The target is the polar-differentiation response regulator DivK from Sphingobacterium.

Target sequence: MNKKIFICEDNIHVLNAIMDVLSVTGAELIAELDSTRALERMLTIRPDVLICDIEMPIVSGSELIRLIRKSEILNNVFVLGISASHNGKEASMLAGANAFIEKPFDICDFMAALPF

Starting nanobody, numbered sequentially along the chain: QVQLVETGGGLVQAGGSLRLSCAASGNISSIYAMGWFRQAPGKQRELVAAITDNGRTYYADSVKGRFTISRDNTKGSVYLQMNSLKPEDTAVYYCAARRPISPAIHLVYWGRGTQVTVSS

In silico complex, binder last:
Amino acid sequence: MNKKIFICEDNIHVLNAIMDVLSVTGAELIAELDSTRALERMLTIRPDVLICDIEMPIVSGSELIRLIRKSEILNNVFVLGISASHNGKEASMLAGANAFIEKPFDICDFMAALPF
Amino acid sequence: QVQLVETGGGLVQAGGSLRLSCAASGNISSIYAMGWFRQAPGKQRELVAAITDNGRTYYADSVKGRFTISRDNTKGSVYLQMNSLKPEDTAVYYCAARRPISPAIHLVYWGRGTQVTVSS
């Protein structure tokens, strides 16, 4: 059955790089540039994996992860945090991420971190 | 929509070769990437090899040097040449195609699979 990856990333160039790297996976990909819409969309889509940039305006990736972990519907989603900063790694893991990738990344980083 | 049909599976002795073919039909001009996945009994489906529309290829470490993926974009076909086959390569092999329906949404279509059995 098709796995679904939801990607929340506010920088279109980083988003396109993530989509390209994941293009060889067997997962359907759904992206969201606006972090304020991410939770609403995830409640409908019910993805298997969230890939979440930590540094995003208005709703940070850490805040989104905390919201996901409090959700009865979404609390078991596999969360992969992405950040360019050491602080981003710590923040994402404290918020409840399952894994973390530092920018810049390549396909090997994603294949090692994804649960499938 | 895209439909995928695999051919070329079968029973082969260890050390032998097989060539898998996958034919796509439907909206094939929009396919961004095609690939082969396999699933052995009791195991998760795993990537074997993939190729993008610009010719970039990826291989699982377990098959590098033995398997070669190729694609005919004009026919919507993808091929997997499997050499030096081992019993561990025994699995159902699935063809998959990735179709972007927008910049933000990529769908994946699957074939029904073809059995490859490698006897020792």
């Amino acid at each position: 059955m098709n796995k679904k990856i939801f990607i929340c990333e506010d920088n279109i160039h980083v988003l396109n790089a993530i989509m390209d790297v994941l293009s060889v996976t067997g997962a359907e990909l759904i992206a969201e540039l606006d972090s304020t819409r991410a939770l609403e969309r995830m409640l409908t889509i019910r993805p298997d994996v969230l890939i979440c940039d930590i540094e995003m305006p208005i709703v940070s990736g850490s805040e989104l992860i905390r919201l996901i972990r409090k959700s009865e519907i979404l609390n078991n989603v596999f969360v992969l945090g992405i950040s360019a900063s050491h602080n981003g790694k710590e923040a994402s893991m404290l918020a409840g991420a399952n894994a973390f990738i530092e920018k810049p990344f390549d396909i090997c980083d994603f294949m090692a971190a994804l649960p499938f | 929509q895209v439909q995928l049909v695999e051919t070329g599976g079968g029973l082969v002795q260890a050390g032998g070769s097989l060539r898998l073919s996958c034919a796509a039909s439907g909206n094939i001009s929009s396919i961004y990437a095609m690939g082969w996945f396999r699933q052995a009994p009791g195991k998760q489906r795993e990537l074997v090899a993939a190729i993008t529309d610009n010719g970039r290829t990826y291989y699982a470490d377990s098959v590098k040097g033995r398997f070669t993926i190729s694609r005919d974009n004009t026919k919507g076909s993808v091929y997997l040449q499997m050499n030096s086959l081992k019993p561990e390569d025994t699995a159902v092999y699935y063809c998959a195609a990735r179709r972007p329906i927008s910049p933000a949404i990529h769908l994946v279509y699957w074939g029904r699979g073809t059995q490859v059995t490698v006897s020792s």

All structures and outcomes here are computed, not measured: effects on binding are inferred from how the interfaces of predicted complexes rate.

## Tyr58 and Val108

The variant with Y58E and V108I ranks far worse than the starting design, which remains the reference. In the reference, binder Tyr58 in CDR2 packs on the target's helical Val24 and Ile107, while Val108 in CDR3 lies against target Gly26 and Glu28 and makes a backbone hydrogen bond to Asn2. The variant has no reliable predicted pose. Glutamate may suit the nonpolar patch poorly, or isoleucine may be too bulky, but the changes cannot be separated.

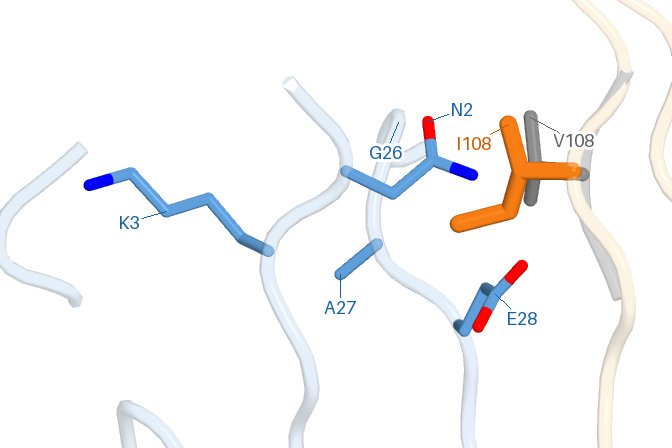
V108I laid onto the reference pose near target Asn2, Gly26 and Glu28, with the old side chain gray, the new one orange and target residues blue. Each close-up shows one of several predicted models, with close polar atoms joined by dashes; the text counts only contacts that most of the models share.

## His106

H106F ranks far worse. Binder His106 in CDR3 pairs backbone to backbone with Leu29 of a target strand and packs on target Met19 and Leu29. With phenylalanine, the model cannot place the nanobody confidently. Although these neighbors are hydrophobic, the site probably depends on histidine's smaller ring or its polarity.

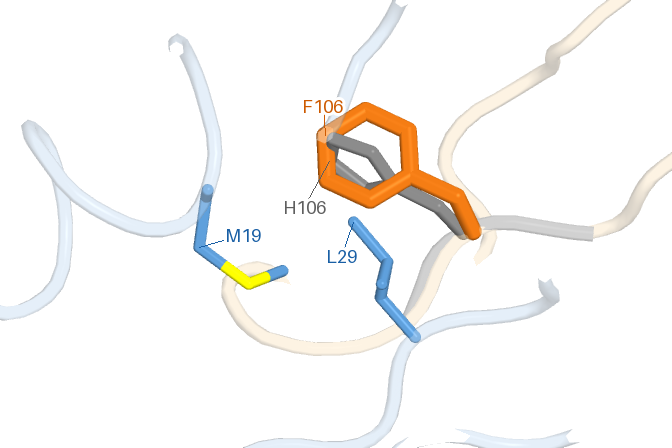
H106F laid onto the reference pose beside target Met19 and Leu29.

## Ala50 and Leu107

Together, A50I and L107V rank far worse, and no dependable pose emerges. Binder Ala50 in CDR2 packs on target Val24, whereas Leu107 in CDR3 only grazes target Glu28. Crowding is a plausible cause, since isoleucine needs much more room than a methyl group already in contact.

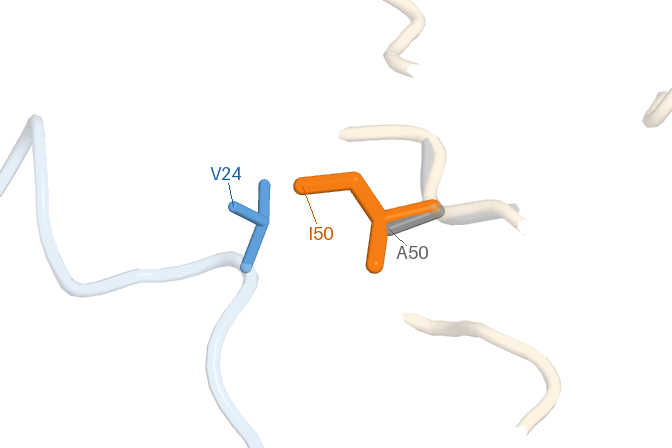
A50I laid onto the reference pose next to target Val24.

## Thr52 and Arg56

The CDR2 pair T52S and R56I ranks far worse. Binder Arg56 forms a salt bridge with target Asp20 and hydrogen-bonds to its backbone and to Ser23, a residue that Thr52 just brushes. Neither replacement keeps a steady contact, though binder Tyr58 gains packing on target Met111. Losing arginine's charge and hydrogen-bond donors is the likelier cause.

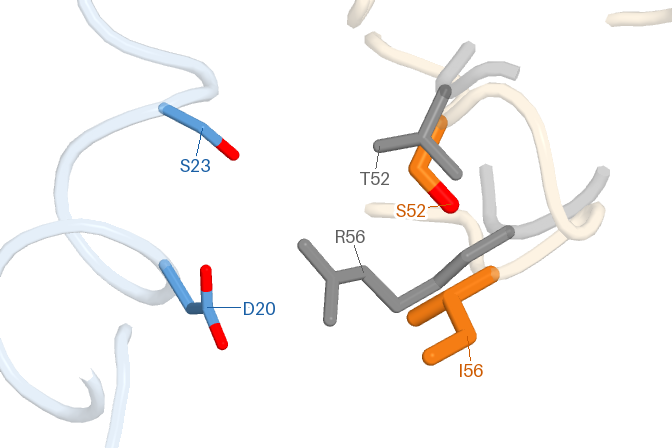
R56I and T52S near target Asp20 and Ser23.

## Arg98 and Leu107

With R98N and L107M, the variant ranks far worse and its placement is uncertain. Binder Arg98 in CDR3 hydrogen-bonds to the backbone of target Leu22, Ser23, Thr25 and Ala27, where a helix runs into a loop, and packs on Ser23 and Leu29. Helix ends expose carbonyl oxygens that suit a positively charged donor. Asparagine is probably too short to serve them, although the methionine may also contribute.

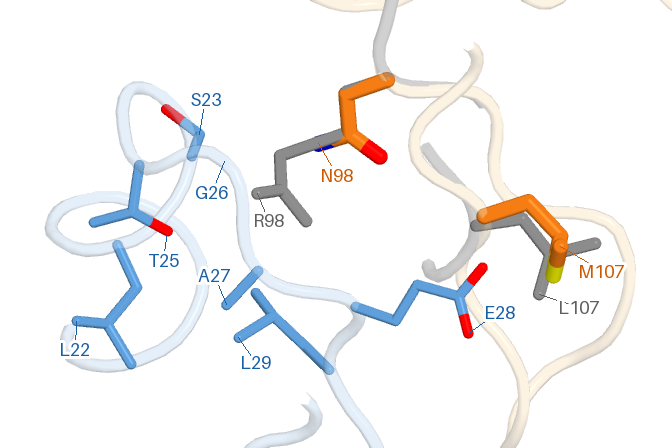
R98N and L107M laid onto the reference pose along target Leu22 to Leu29.

## Tyr32, Tyr58 and Arg98

Combining Y32N, Y58R and R98Y gives a variant that ranks far worse. Binder Tyr32 in CDR1 hydrogen-bonds to target Asp20 and rests on Ser23. The changes alter this contact, the nonpolar packing of Tyr58 and the Arg98 network all at once. No trustworthy pose remains to show which matters most.

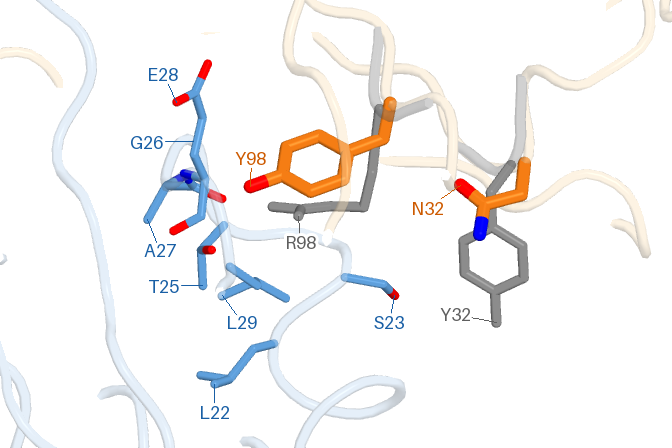
R98Y and Y32N laid onto the reference pose near target Leu22 to Leu29.

## Tyr32, Arg98 and His106

Y32F, R98K and H106R together rank far worse, again without a settled pose. Phenylalanine lacks the hydroxyl for target Asp20, and arginine at binder position 106 brings a long, charged chain to target Met19 and Leu29. Lysine keeps the charge of Arg98 but not its broad guanidinium group. Any of these differences could be responsible.

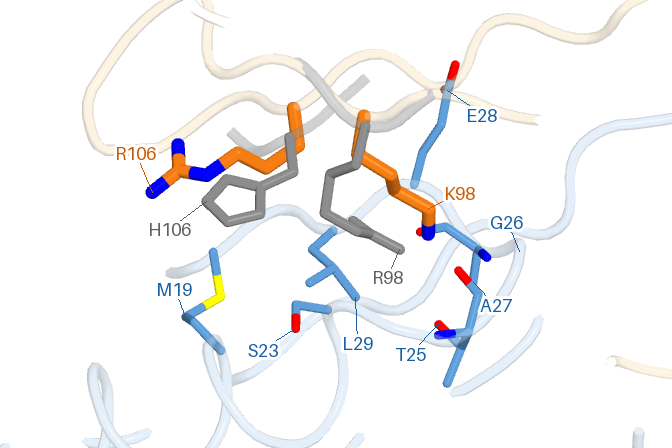
R98K and H106R laid onto the reference pose near target Met19, Ser23, Thr25, Ala27 and Leu29.

## Ala50, His106 and Leu107

The variant carrying A50S, H106Q and L107F ranks far worse and cannot be placed with confidence. Serine puts a hydroxyl against target Val24, and phenylalanine adds bulk near target Glu28. Glutamine retains some of histidine's polarity but lacks its flat ring, which may matter for packing on target Met19 and Leu29.

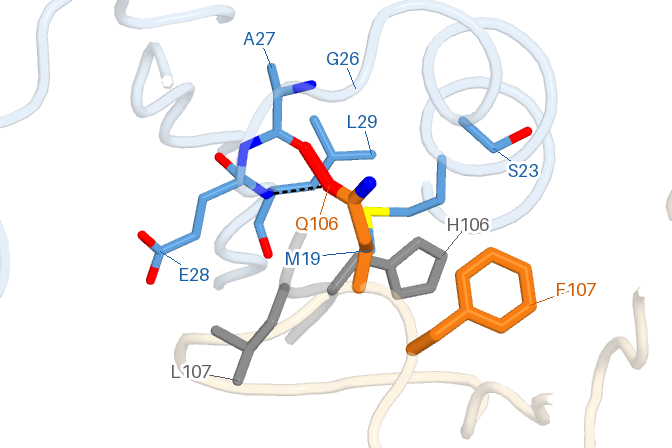
H106Q and L107F near target Met19, Glu28 and Leu29.

## Thr52

T52L ranks better and becomes the reference. Where binder Thr52 only brushes target Ser23, leucine lightly touches Asp20, Ser23 and Val24. The longer nonpolar side chain plausibly fills spare room against the helix, although such faint contacts explain the gain only in part.

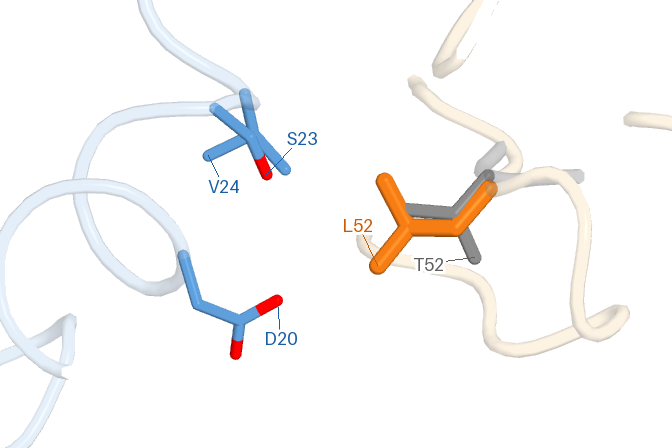
T52L beside target Asp20, Ser23 and Val24.

## Ser30, His106 and Leu107

S30F, H106P and L107T rank far worse than the new reference and yield no convincing pose. Binder Ser30 in CDR1 has no steady target contact, and Leu107 is peripheral. Proline is the leading suspect: it removes the histidine ring and has no backbone NH, so it could disrupt the pairing with target Leu29.

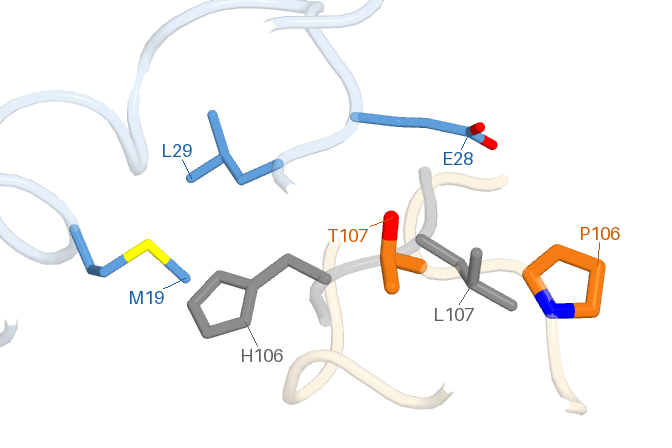
H106P and L107T laid onto the reference pose near target Met19, Glu28 and Leu29.

## Ala104 and Ile105

The CDR3 changes A104W and I105Y rank better, and both are carried forward. Binder Ala104 packs on target Ala31 and pairs with its backbone. Tryptophan keeps these contacts and extends to Ile12, Leu15, Asn16 and Met19 on the neighboring target helix. Binder Tyr105 packs on target Ile30, whereas Ile105 only skims Leu29. Covering more nonpolar surface probably outweighs the lost packing of binder Val108 on target Glu28, though neither ring can be credited alone.

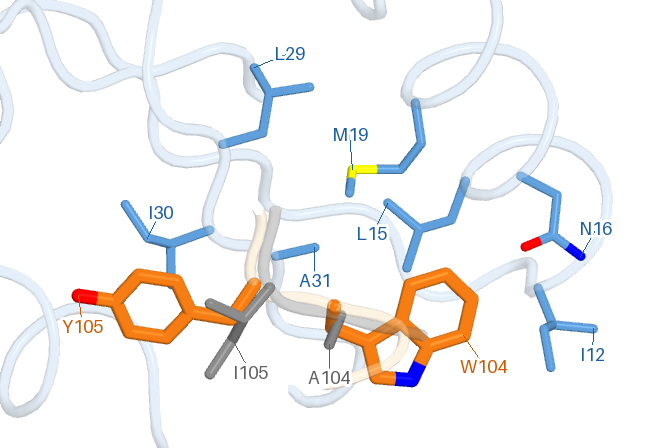
A104W and I105Y among target Ile12, Leu15, Asn16, Met19 and Leu29 to Ala31.

## Ala33, Leu52 and Tyr58

With A33Y, L52T and Y58H, the design ranks far worse. In CDR1, binder Tyr33 packs on target Ser23 and Val24, where alanine only grazes Ser23. His58 still packs on target Ile107, but the restored Thr52 makes no steady contact. Binder Tyr32 loses its hold on target Asp20 and Ser23, and packing on target Glu28 passes from Leu107 to Val108. The new tyrosine may displace its neighbor, so an added contact can come at the expense of others.

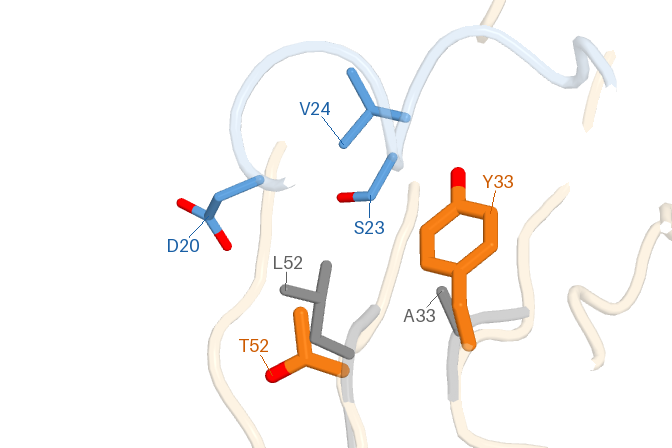
A33Y and L52T near target Asp20, Ser23 and Val24.

## Pro100

On its own, P100V ranks far worse. Neither residue at this CDR3 position steadily contacts the target, yet binder Trp104 loses its packing on target Asn16 and Met19. Direct contacts do not explain so large a drop. Proline restricts the backbone and may hold the loop in a shape that fits the target.

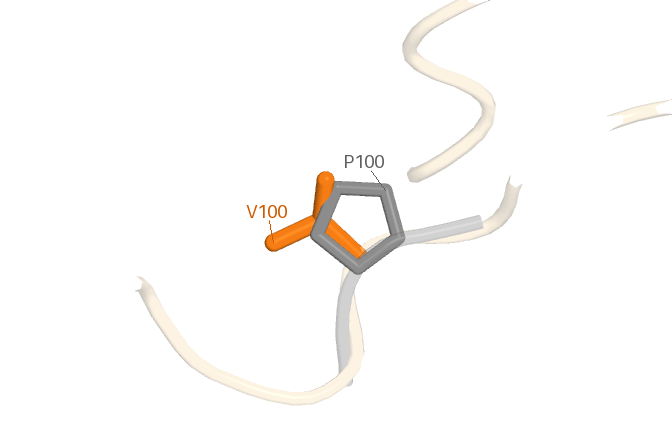
P100V, with no target residue close enough to be drawn.

## Tyr32 and Val108

The pair Y32F and V108R ranks far worse, with no reliable pose. Phenylalanine cannot reproduce the hydrogen bond from binder Tyr32 to target Asp20. Arginine replaces the compact Val108, which lies on target Gly26, and may not fit there. Either change could account for the result.

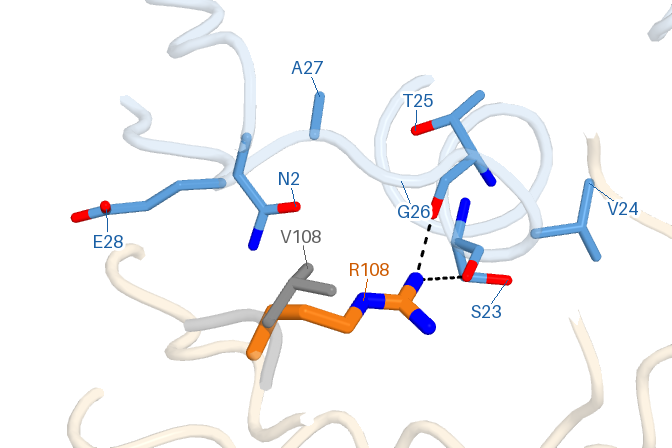
V108R near target Asn2 and the stretch from Ser23 to Glu28.

## Tyr58, Arg98 and Val108

Y58E, R98D and V108P together rank about the same as the reference and are not carried forward. The predicted pose, however, is different. Binder Asp98 forms a salt bridge with target Arg66 and packs on Leu94, Pro108 packs on target Ala91 and Leu94, and Glu58 just touches target Ala97 and Asn98. Because these residues meet another surface, the similar rank is no evidence that the original site tolerates them.

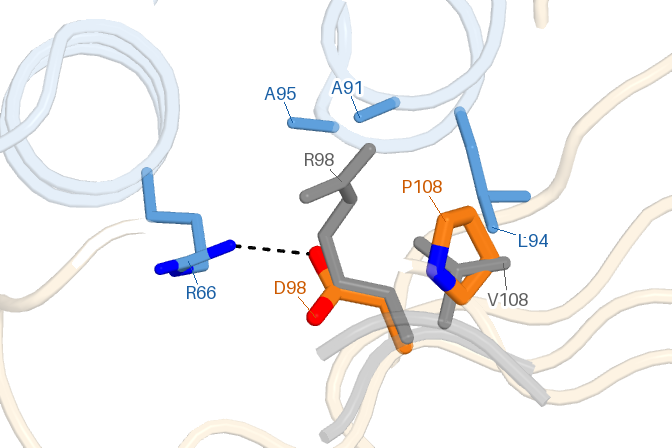
R98D and V108P, with the old binder laid onto the new pose, near target Arg66, Ala91, Leu94 and Ala95.

## Tyr58 and Arg98

The variant with Y58F and R98L ranks far worse, and the model finds no secure placement. Phenylalanine keeps a ring that could pack on target Ile107. Leucine's side chain cannot hydrogen-bond to the backbone of target Ser23, Thr25 or Ala27, making the loss of Arg98 the more probable cause.

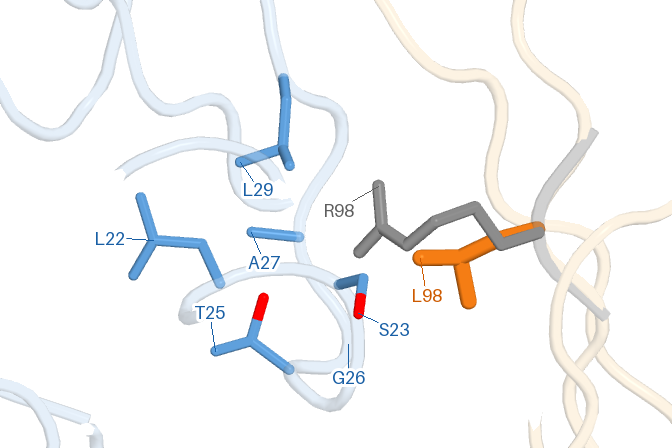
R98L laid onto the reference pose near target Leu22, Ser23, Thr25, Ala27 and Leu29.

## Arg98

R98H alone ranks far worse. Binder His98 still packs on target Ser23 and Leu29 and hydrogen-bonds to the Ser23 backbone, but the bonds to Thr25 and Ala27 vanish. Elsewhere, binder Tyr105 gains a hydrogen bond to target Glu28, and Trp104 loses contact with target Met19. This isolated change suggests that the site needs arginine's reach and spread of donors.

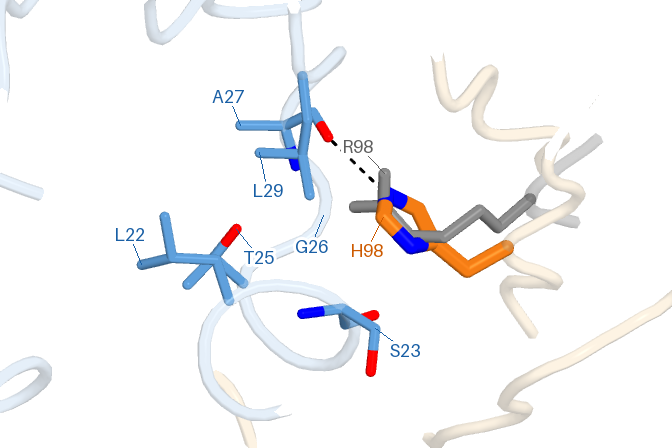
R98H near target Leu22, Ser23, Thr25, Ala27 and Leu29.

## Tyr32, Asn54 and Leu107

Y32K, N54S and L107T rank better, and all three enter the reference. Binder Lys32 forms a salt bridge with target Asp20 in place of tyrosine's hydrogen bond and Ser23 packing. Thr107 hydrogen-bonds to target Glu28, on which leucine only packs. Position 54 in CDR2 has no steady contact before or after. Binder Ala33 gains packing on target Ser23 and Arg56 on target Ile107, while Trp104 loses target Met19.

Better partners for the two carboxylates probably explain the gain, though their shares are unknown. L107T also appeared alongside S30F and H106P, which suggests that its companions caused that earlier drop.

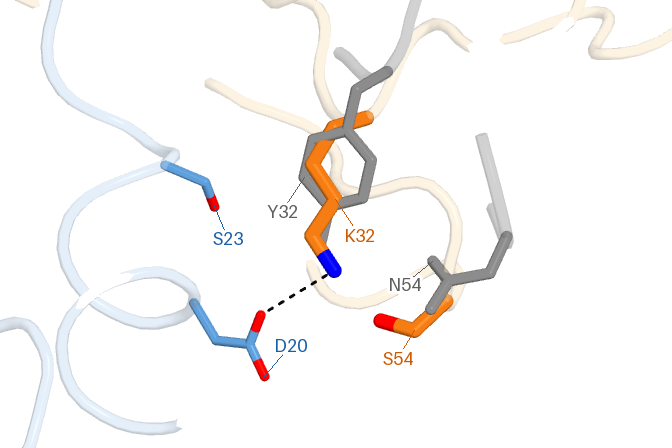
Y32K and N54S near target Asp20 and Ser23.

## Trp104, Tyr105 and Thr107

The combination W104A, Y105D and T107N ranks far worse, leaving the reference unchanged. Binder Ala104 keeps its contacts with target Ala31 but gives up tryptophan's packing on Ile12, Leu15, Asn16 and Leu33. Asp105 only skims the target, losing tyrosine's packing on Glu28 and Ile30 and its hydrogen bond to Glu28. Asn107 makes no steady contact, and binder Val108 loses its backbone bond to target Asn2. Backbone pairing at Ala31 seems insufficient without the surrounding side chains, and Glu28 may also repel the new aspartate.

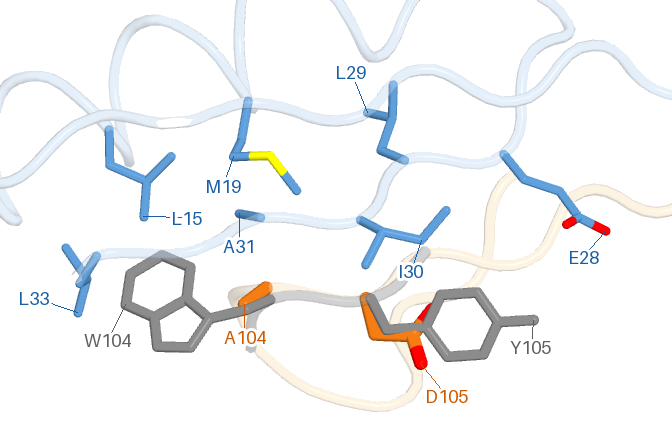
W104A and Y105D near target Leu15, Met19, Glu28 to Ala31 and Leu33.

## What this target favors

The best design overall carries Y32K, T52L, N54S, A104W, I105Y and L107T. It ranks far better than the start, and its predicted interface is confident.

Final sequence: QVQLVETGGGLVQAGGSLRLSCAASGNISSIKAMGWFRQAPGKQRELVAAILDSGRTYYADSVKGRFTISRDNTKGSVYLQMNSLKPEDTAVYYCAARRPISPWYHTVYWGRGTQVTVSS

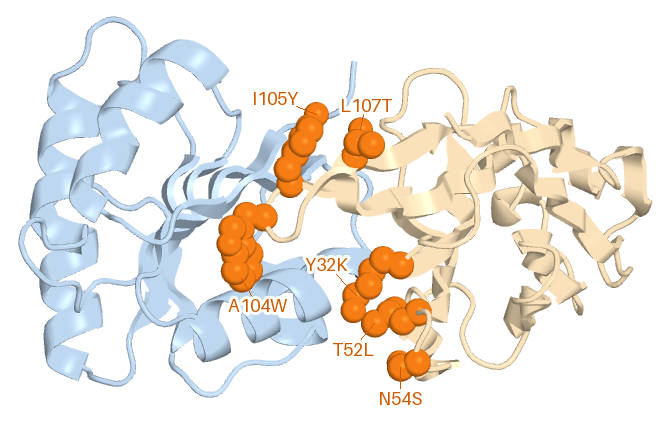
The final complex, with the target pale blue, the binder pale orange and side chains that differ from the start as orange spheres.

The predictions favor a CDR3 that pairs with the target strand at Leu29 and Ala31. Single changes support Arg98 at the target's helix end, His106 against target Met19 and Leu29, and Pro100, probably for loop shape. Combined changes support large aromatics at binder positions 104 and 105, covering target Ile12, Leu15, Ile30 and Leu33.

The target's acidic residues appear to prefer cations or hydrogen-bond donors: binder Lys32 meets Asp20, Tyr105 and Thr107 meet Glu28, and Arg56 meets Asp106 in the final model. Leucine is favored over threonine at binder position 52. Binder Leu47, Ala50 and Tyr58 cover the nonpolar patch of target Val24, Ile107 and Met111, while Phe37, Val108 and Trp110 lie around target Gly26.

At this site, the predictions argue against replacing binder Arg98, Pro100 or His106. Less certainly, they disfavor extra bulk at binder positions 33, 50 and 108, removing the charge at 56, and trimming the rings at 104 and 105.